User: The target is a DUF2513 domain-containing protein from Photorhabdus.

Target sequence: MDNYPRELQRELLELLADPEYDGFDVYEYRNFIDKFSSENILIANLEYLIGHGLITGRVSKKLVNPNSIKITSKGIDFLSDDGGLGAILNVTVVKFHDDTIEKIAQFIESSALPKQDKESFLKQLRTLPADGIKHLMTKLIDLGLAQGPAAFQLISSVIQS

Starting minibinder: EREFLRFVRRILQRLLRHSDSPPEILARYSDSDGTRIIKVKYEDLIIVFVQVDGVIDSYILPQ

Structure prediction before any mutation:
Amino acid sequence: MDNYPRELQRELLELLADPEYDGFDVYEYRNFIDKFSSENILIANLEYLIGHGLITGRVSKKLVNPNSIKITSKGIDFLSDDGGLGAILNVTVVKFHDDTIEKIAQFIESSALPKQDKESFLKQLRTLPADGIKHLMTKLIDLGLAQGPAAFQLISSVIQS
Amino acid sequence: EREFLRFVRRILQRLLRHSDSPPEILARYSDSDGTRIIKVKYEDLIIVFVQVDGVIDSYILPQ
Repeated sequence: MDNYPRELQRELLELLADPEYDGFDVYEYRNFIDKFSSENILIANLEYLIGHGLITGRVSKKLVNPNSIKITSKGIDFLSDDGGLGAILNVTVVKFHDDTIEKIAQFIESSALPKQDKESFLKQLRTLPADGIKHLMTKLIDLGLAQGPAAFQLISSVIQS
Repeated sequence: EREFLRFVRRILQRLLRHSDSPPEILARYSDSDGTRIIKVKYEDLIIVFVQVDGVIDSYILPQ
């Protein structure tokens, strides 16, 4: 049983993205309950789309305000074949992937640095924005702690991202 | 107040186009400050229509 049908999610987004659409209301809510097969599944899908930032609205299992449901610019971009303005202009803020940060932490912990220095670098890693992480990686290269092709590729991808 | 009842009627009439289930008025409230509430059961939905401070809106109470 598919509780998160992508086709229905797209239909909902396309409706909300229509500039001539008057807005989501109780009638549309009733209609989409039928399409999603149950109110609980509809609420779950609305919460899922809100969680991904594609729509906004006051939605919960205790209270729903259908008129508050709106599409975001991210939702409109999602519907576009080329990823929309955000992808084309490359203006999306770069965020480090959690896996990348963990790999950097493991590299620091496995290094020959004194324990006090390891703790300081690890603290900086957890609190720094993207630019600070690039600076930290530069320090690690300068200290000669980057070794091997895989470690160099990881460091390069962090700096380039 | 005429605008509020027009809004409620419009929504209920749209719901009736897709189902012949009659809506049931569960409660009405009105006061001198302009607050108006109509609570309706339509099939398995509880719908609350409100007007407060001139703003008209509707809510669903799941379950």

Expert: All structures and outcomes here come from computation, not from experiment.

User: Does E43M/L45F/S58G make the binder stick better? Its E43 forms a salt bridge with target R30, L45 rests against target R30 and I33, and the S58 backbone hydrogen-bonds to target N65.

Expert: No, predicted binding is far worse, with no reliable bound structure. Losing the charge, enlarging the leucine or loosening the strand with glycine could each contribute. The starting design remains the baseline.

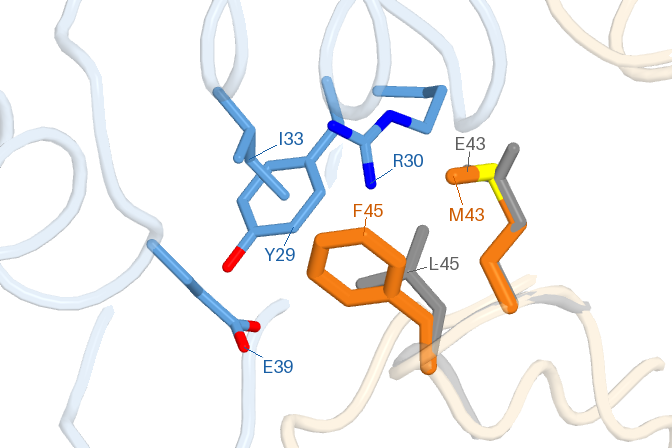
L45F and E43M overlaid on the earlier pose near target Y29, R30 and I33, with old side chains gray, new ones orange and target residues blue. Dashes in these pictures mark polar contacts in a single prediction; some don't hold up in repeat predictions, and the text doesn't count them.

User: Would S58V alone hurt binding? That serine bonds to target N65 through its backbone.

Expert: Yes, it is predicted to hurt badly, and the binder's placement becomes uncertain. Valine generally suits strands and keeps the backbone groups, so the contacts don't explain this. The baseline stays.

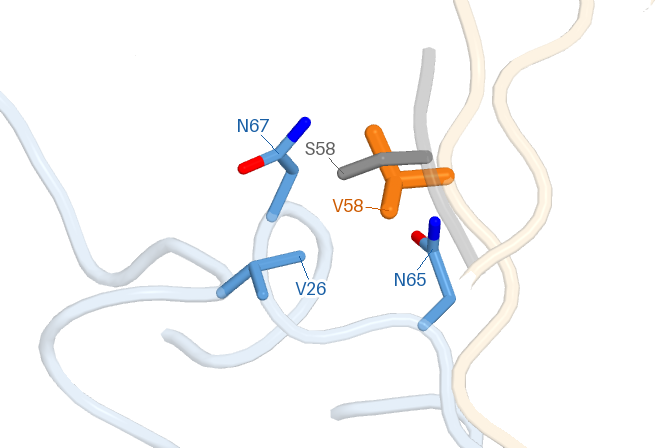
S58V overlaid on the earlier pose near target V26, N65 and N67.

User: Is R14K a stronger binder than the baseline? R14, on the binder's helix, pairs with target D25 and E28 and lies against Y27.

Expert: Yes, it is predicted to be stronger and becomes the baseline. K14 keeps the D25 salt bridge and Y27 contact but gives up E28. A positive charge with an aliphatic stem seems to suit this spot, though the contacts don't show why lysine does better.

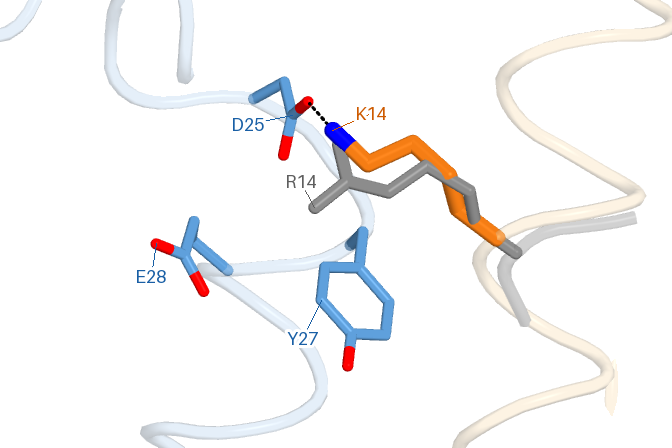
R14K beside target D25, Y27 and E28.

User: Should I worry about K14R/D57S/P62Q? Besides reversing that change, it replaces D57, which hydrogen-bonds to target N65 and N67, and P62, nestled against target E39, I43 and K61 through L63.

Expert: Yes, binding is predicted to worsen sharply, with no dependable complex. The start tolerates arginine, so suspicion falls mainly on losing the carboxylate or the compact proline ring. K14 stays.

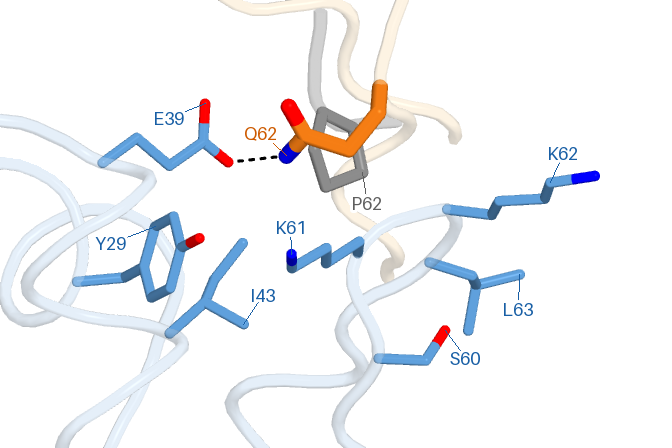
P62Q near target E39, I43 and K61 through L63.

User: True or false: I47E/D57F/S58V would cost some binding. I47 touches target V26, D57 bonds to the target asparagines, and S58 now only grazes that region.

Expert: True, much of the predicted binding is lost, and no trustworthy pose emerges. A charge beside V26 and a ring in place of a hydrogen-bonding group are plausible liabilities, but their effects can't be separated. The baseline holds.

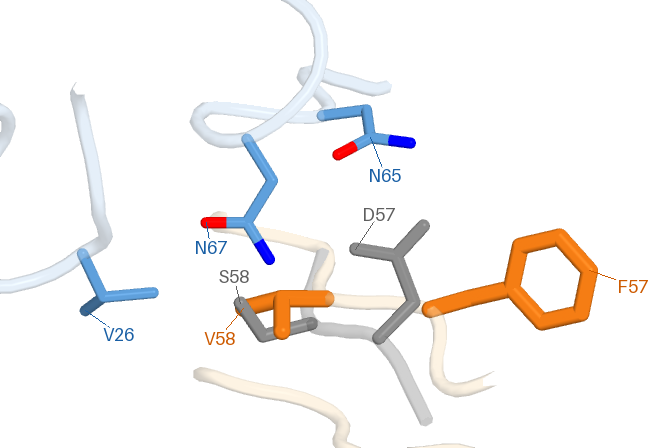
D57F and S58V overlaid on the earlier pose near target V26, N65 and N67.

User: Is I11H/I60V/P62A worse than the baseline? I11 touches target D25 and V26. I60 sits against target V26, Y29 and P66 and pairs its backbone with V64, while P62 lies by target I43.

Expert: Yes, it is predicted to be far worse and is dropped. H11 keeps the same partners, but V60 no longer reaches V26. A62 gains a backbone bond to target K62 while losing proline's other contacts. The smaller side chains probably leave the surface underfilled, despite added packing from binder L45 and L61.

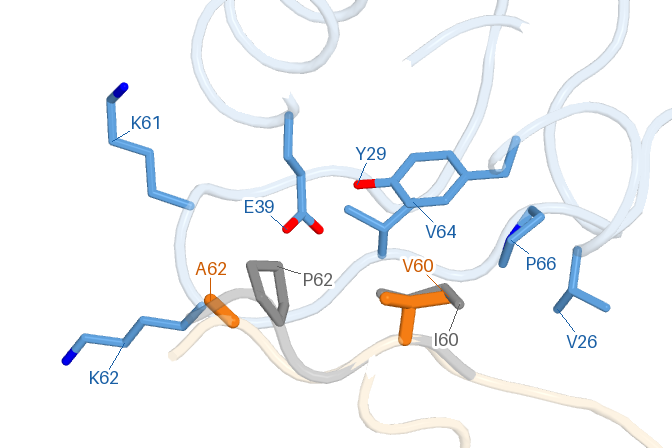
I60V and P62A near target V26, Y29, K62, V64 and P66.

User: Does E43Y/I47F/I60F improve binding? E43 pairs with target R30, and both isoleucines touch target V26.

Expert: No, modelled binding is much worse, and the arrangement is unresolved. The rings may crowd V26, and tyrosine cannot form the salt bridge. None of these changes is kept.

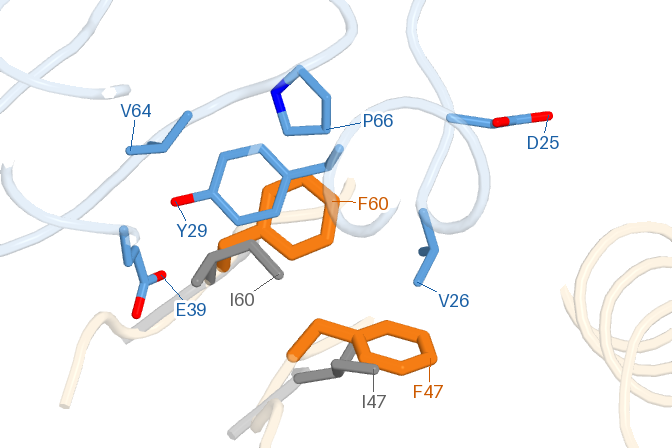
I60F and I47F near target V26, Y29, V64 and P66.

User: Would H18R/S58A/P62I hurt? In the baseline, H18 touches target R30 and hydrogen-bonds to N31 and D34, S58 makes only glancing contact, and P62 meets the target's loop around K62.

Expert: Yes, it is predicted to hurt greatly, leaving no credible pose. Arginine could be repelled by target R30, and isoleucine lacks proline's backbone constraint, but neither is tested alone. The baseline stands.

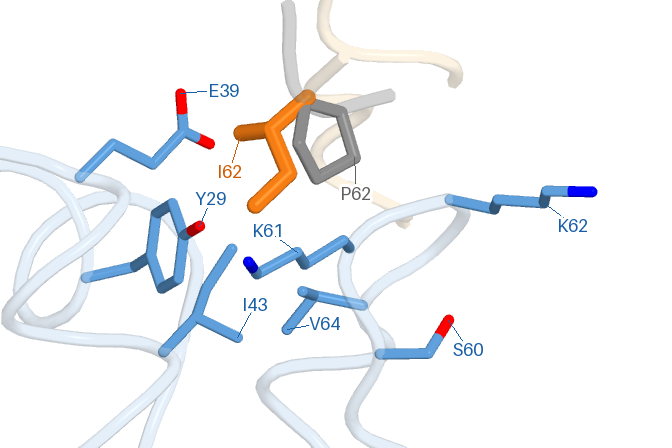
P62I overlaid on the earlier pose near target E39, I43, K61 and K62.

User: Is I11N/Y59F stronger than the baseline? I11 contacts target D25 and V26, and Y59 lies on target L63 and N65.

Expert: Yes, it is stronger in the predictions, and both changes carry forward. N11 touches only V26, while F59 keeps tyrosine's partners, suggesting the hydroxyl is dispensable. Binder R17 also gains contact with target Y27, and S58 a hydrogen bond to target N67. Neither change can take sole credit.

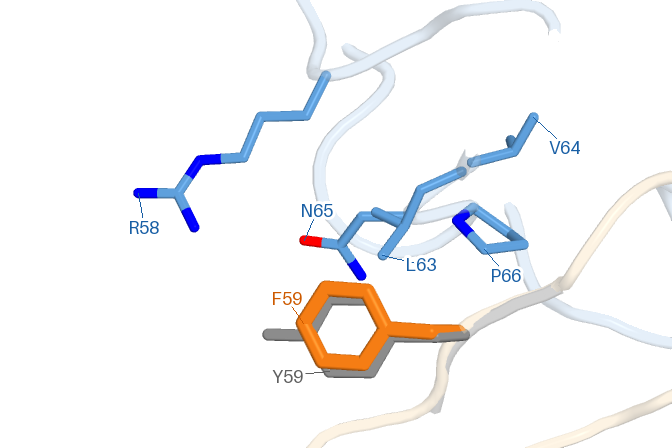
Y59F near target L63 and N65.

User: Should I fear E1S/V50T/L61I wrecking binding? E1 and V50 have no consistent target contact, and L61 just brushes target K62 and L63.

Expert: No, it is expected to enhance binding and becomes the baseline. The new residues stay just as peripheral, and binder D57 even loses its bond to target N67. Isoleucine and threonine might steady their strands, but the contacts don't account for the gain.

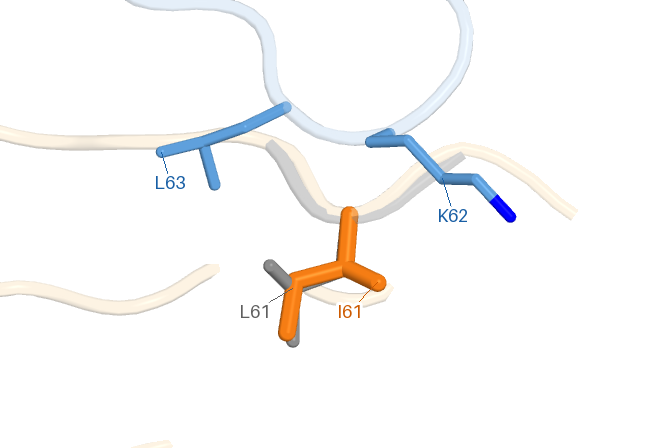
L61I beside target K62 and L63.

User: True or false: S32P/I38L/K39T would cost binding. These binder residues, in a loop and the second strand, make no lasting target contact.

Expert: False, predicted binding is about the same. The replacements also stay off the interface, which probably explains the tolerance. The baseline is unchanged.

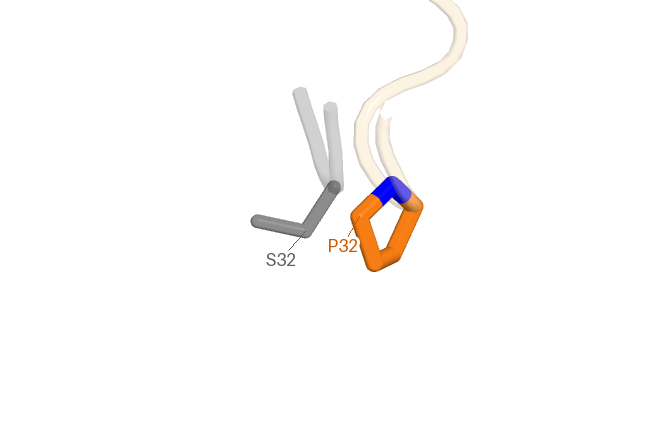
S32P, with no target residue close enough to draw.

User: Is K39T/S58V worse than the baseline? Binder K39 is off the interface, while S58 now bonds to target N65 through its backbone and also to N67.

Expert: No, they are predicted to be comparable, so the baseline stays. V58 trades those bonds for packing on target V26, and binder K14 and H18 add contact with target D25 and N31. That may be an even exchange. Since S58V is so damaging in the starting design, its effect seems to depend on the surrounding sequence.

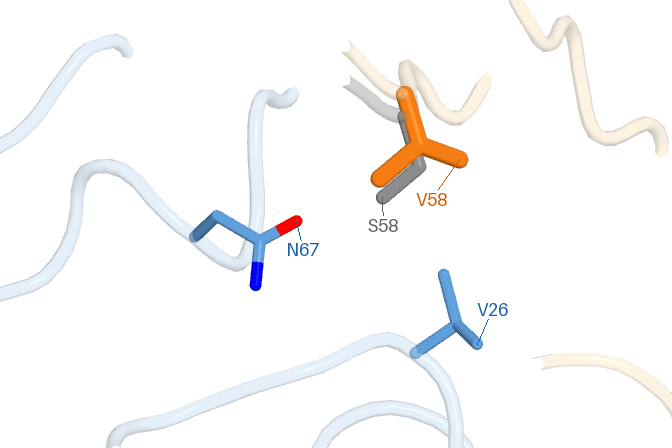
S58V near target V26 and N67.

User: Does E43Q/F59Y/I60F help the binder stick? E43 pairs with target R30, F59 covers target L63 and N65, and I60 fits among target V26, Y29 and P66.

Expert: No, computed binding is far worse, with no convincing placement, so this step is discarded. Tyrosine is tolerated in earlier designs, making the neutralized charge or bulky F60 likelier causes. Both variants containing F60 fare badly, but both also replace E43.

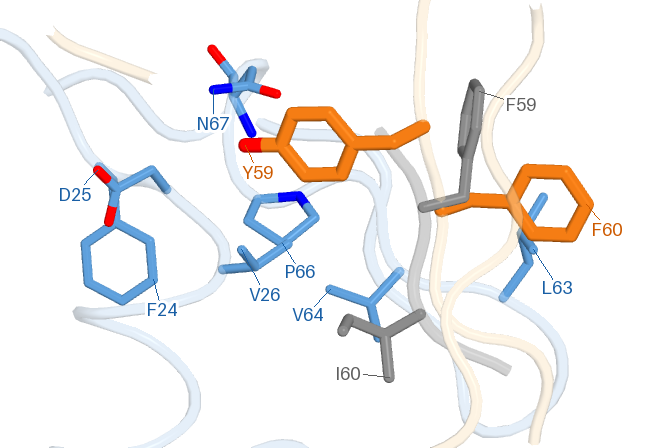
F59Y and I60F overlaid on the earlier pose near target V26, L63, V64 and P66.

User: Would E43L/L45I hurt? Both old residues meet target R30, E43 by charge and L45 by packing.

Expert: No, the predictions show no real effect, and the baseline stays. I45 still lies against R30, but L43 hardly reaches it. Binder L15 and Y42 lose R30 and S58 loses its backbone bond to target N65, while D57 regains target N67. The E43 salt bridge therefore seems dispensable, at least alongside I45.

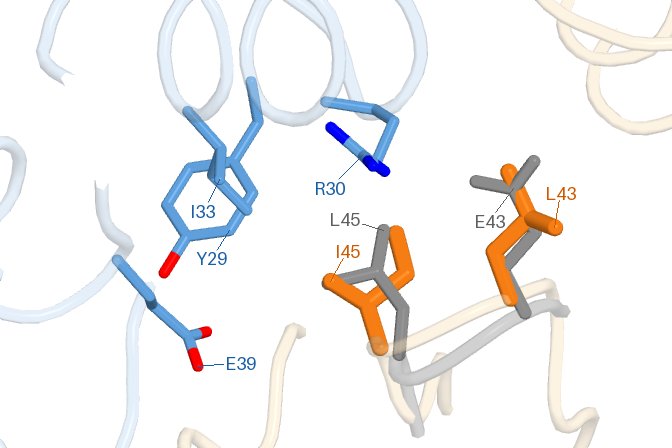
L45I and E43L near target Y29, R30 and I33.

User: Is E43D stronger than the baseline? It shortens the side chain that pairs with target R30.

Expert: No, it is predicted to be weaker, so E43 stays. D43 makes no sustained target contact, and binder Y42 loses R30 too. Aspartate seems too short, yet the leucine variant loses both interactions without penalty. An unpaired charge may be costlier here, or I45 may compensate in that variant.

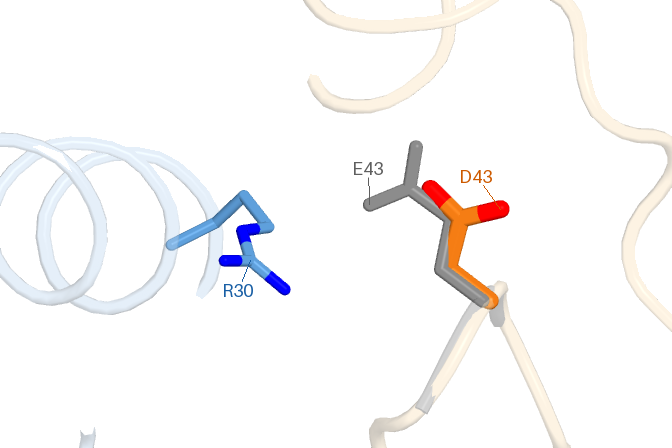
E43D beside target R30.

User: Should I worry about F59W/P62D? F59 rests on target L63 and N65, and P62 on target I43 and K61 through L63.

Expert: Yes, binding is predicted to worsen, so neither is kept. W59 extends to target R58 and binder L45 gains target I33, but S58 loses its backbone bond to N65. Like alanine earlier, D62 holds only target K62, through packing and a backbone bond. Losing proline's broad fit is a likely cost, though tryptophan may contribute.

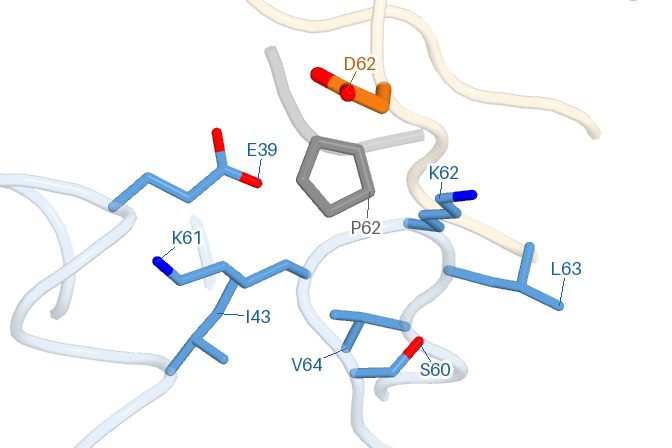
P62D near target I43 and K61 through L63.

User: True or false: R28E/D57E/S58V would cost binding. Binder R28 has no regular target contact, D57 bonds to target N65, and S58 to both N65 and N67.

Expert: False, predicted binding improves, giving a new baseline. E57 keeps the N65 bond and adds a salt bridge to target R58. V58 again packs on target V26, with the same added helix contacts as before. Because S58V with K39T is neutral, glutamate's longer reach is a plausible source of the gain, although binder E28, still off the interface, could act indirectly.

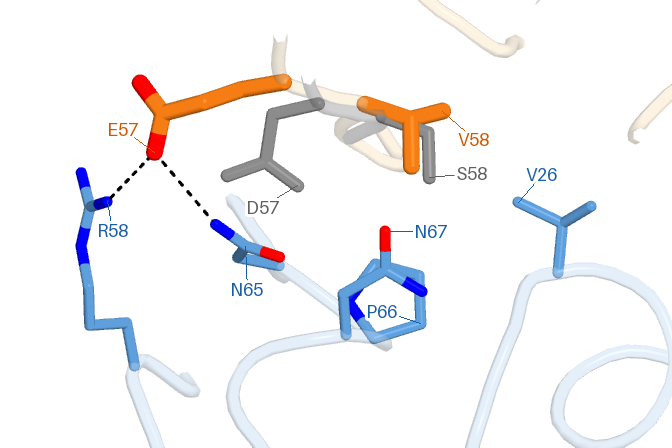
S58V and D57E near target V26, R58 and N65.

User: Which design is best overall?

Expert: That last baseline, which carries E1S/I11N/R14K/R28E/V50T/D57E/S58V/Y59F/L61I. It has a confidently modelled interface and is predicted to bind far better than the start.

Final sequence: SREFLRFVRRNLQKLLRHSDSPPEILAEYSDSDGTRIIKVKYEDLIIVFTQVDGVIEVFIIPQ

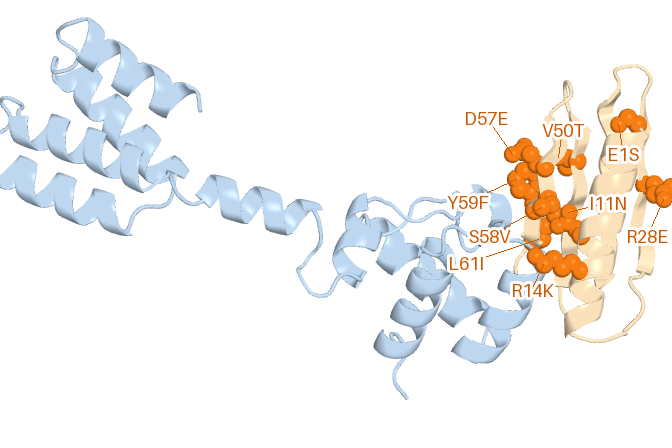
The final complex, with the target pale blue, the binder pale orange and side chains that differ from the start as orange spheres.

User: What does this target want from a binder?

Expert: The predictions favor a strand running along the target's loop from K62 to N65. On the binder, that means glutamate at 57 reaching target R58, phenylalanine at 59 over target L63, isoleucine at 60 against target V26, Y29 and P66, and proline at 62 by target I43. Valine at 58 adds packing on V26, but is tolerated only in the later designs.

Against the target's helix, they favor lysine at binder position 14 for target D25 and Y27, and histidine at 18 near target N31 and D34. Target R30 is met by the binder's acidic E43 and D44 and by aliphatic side chains at 15 and 45.

They disfavor aspartate at 43. Variants that resize I60, replace P62 or put a charge or ring at 47 also all fare worse, although those warnings come from combined changes.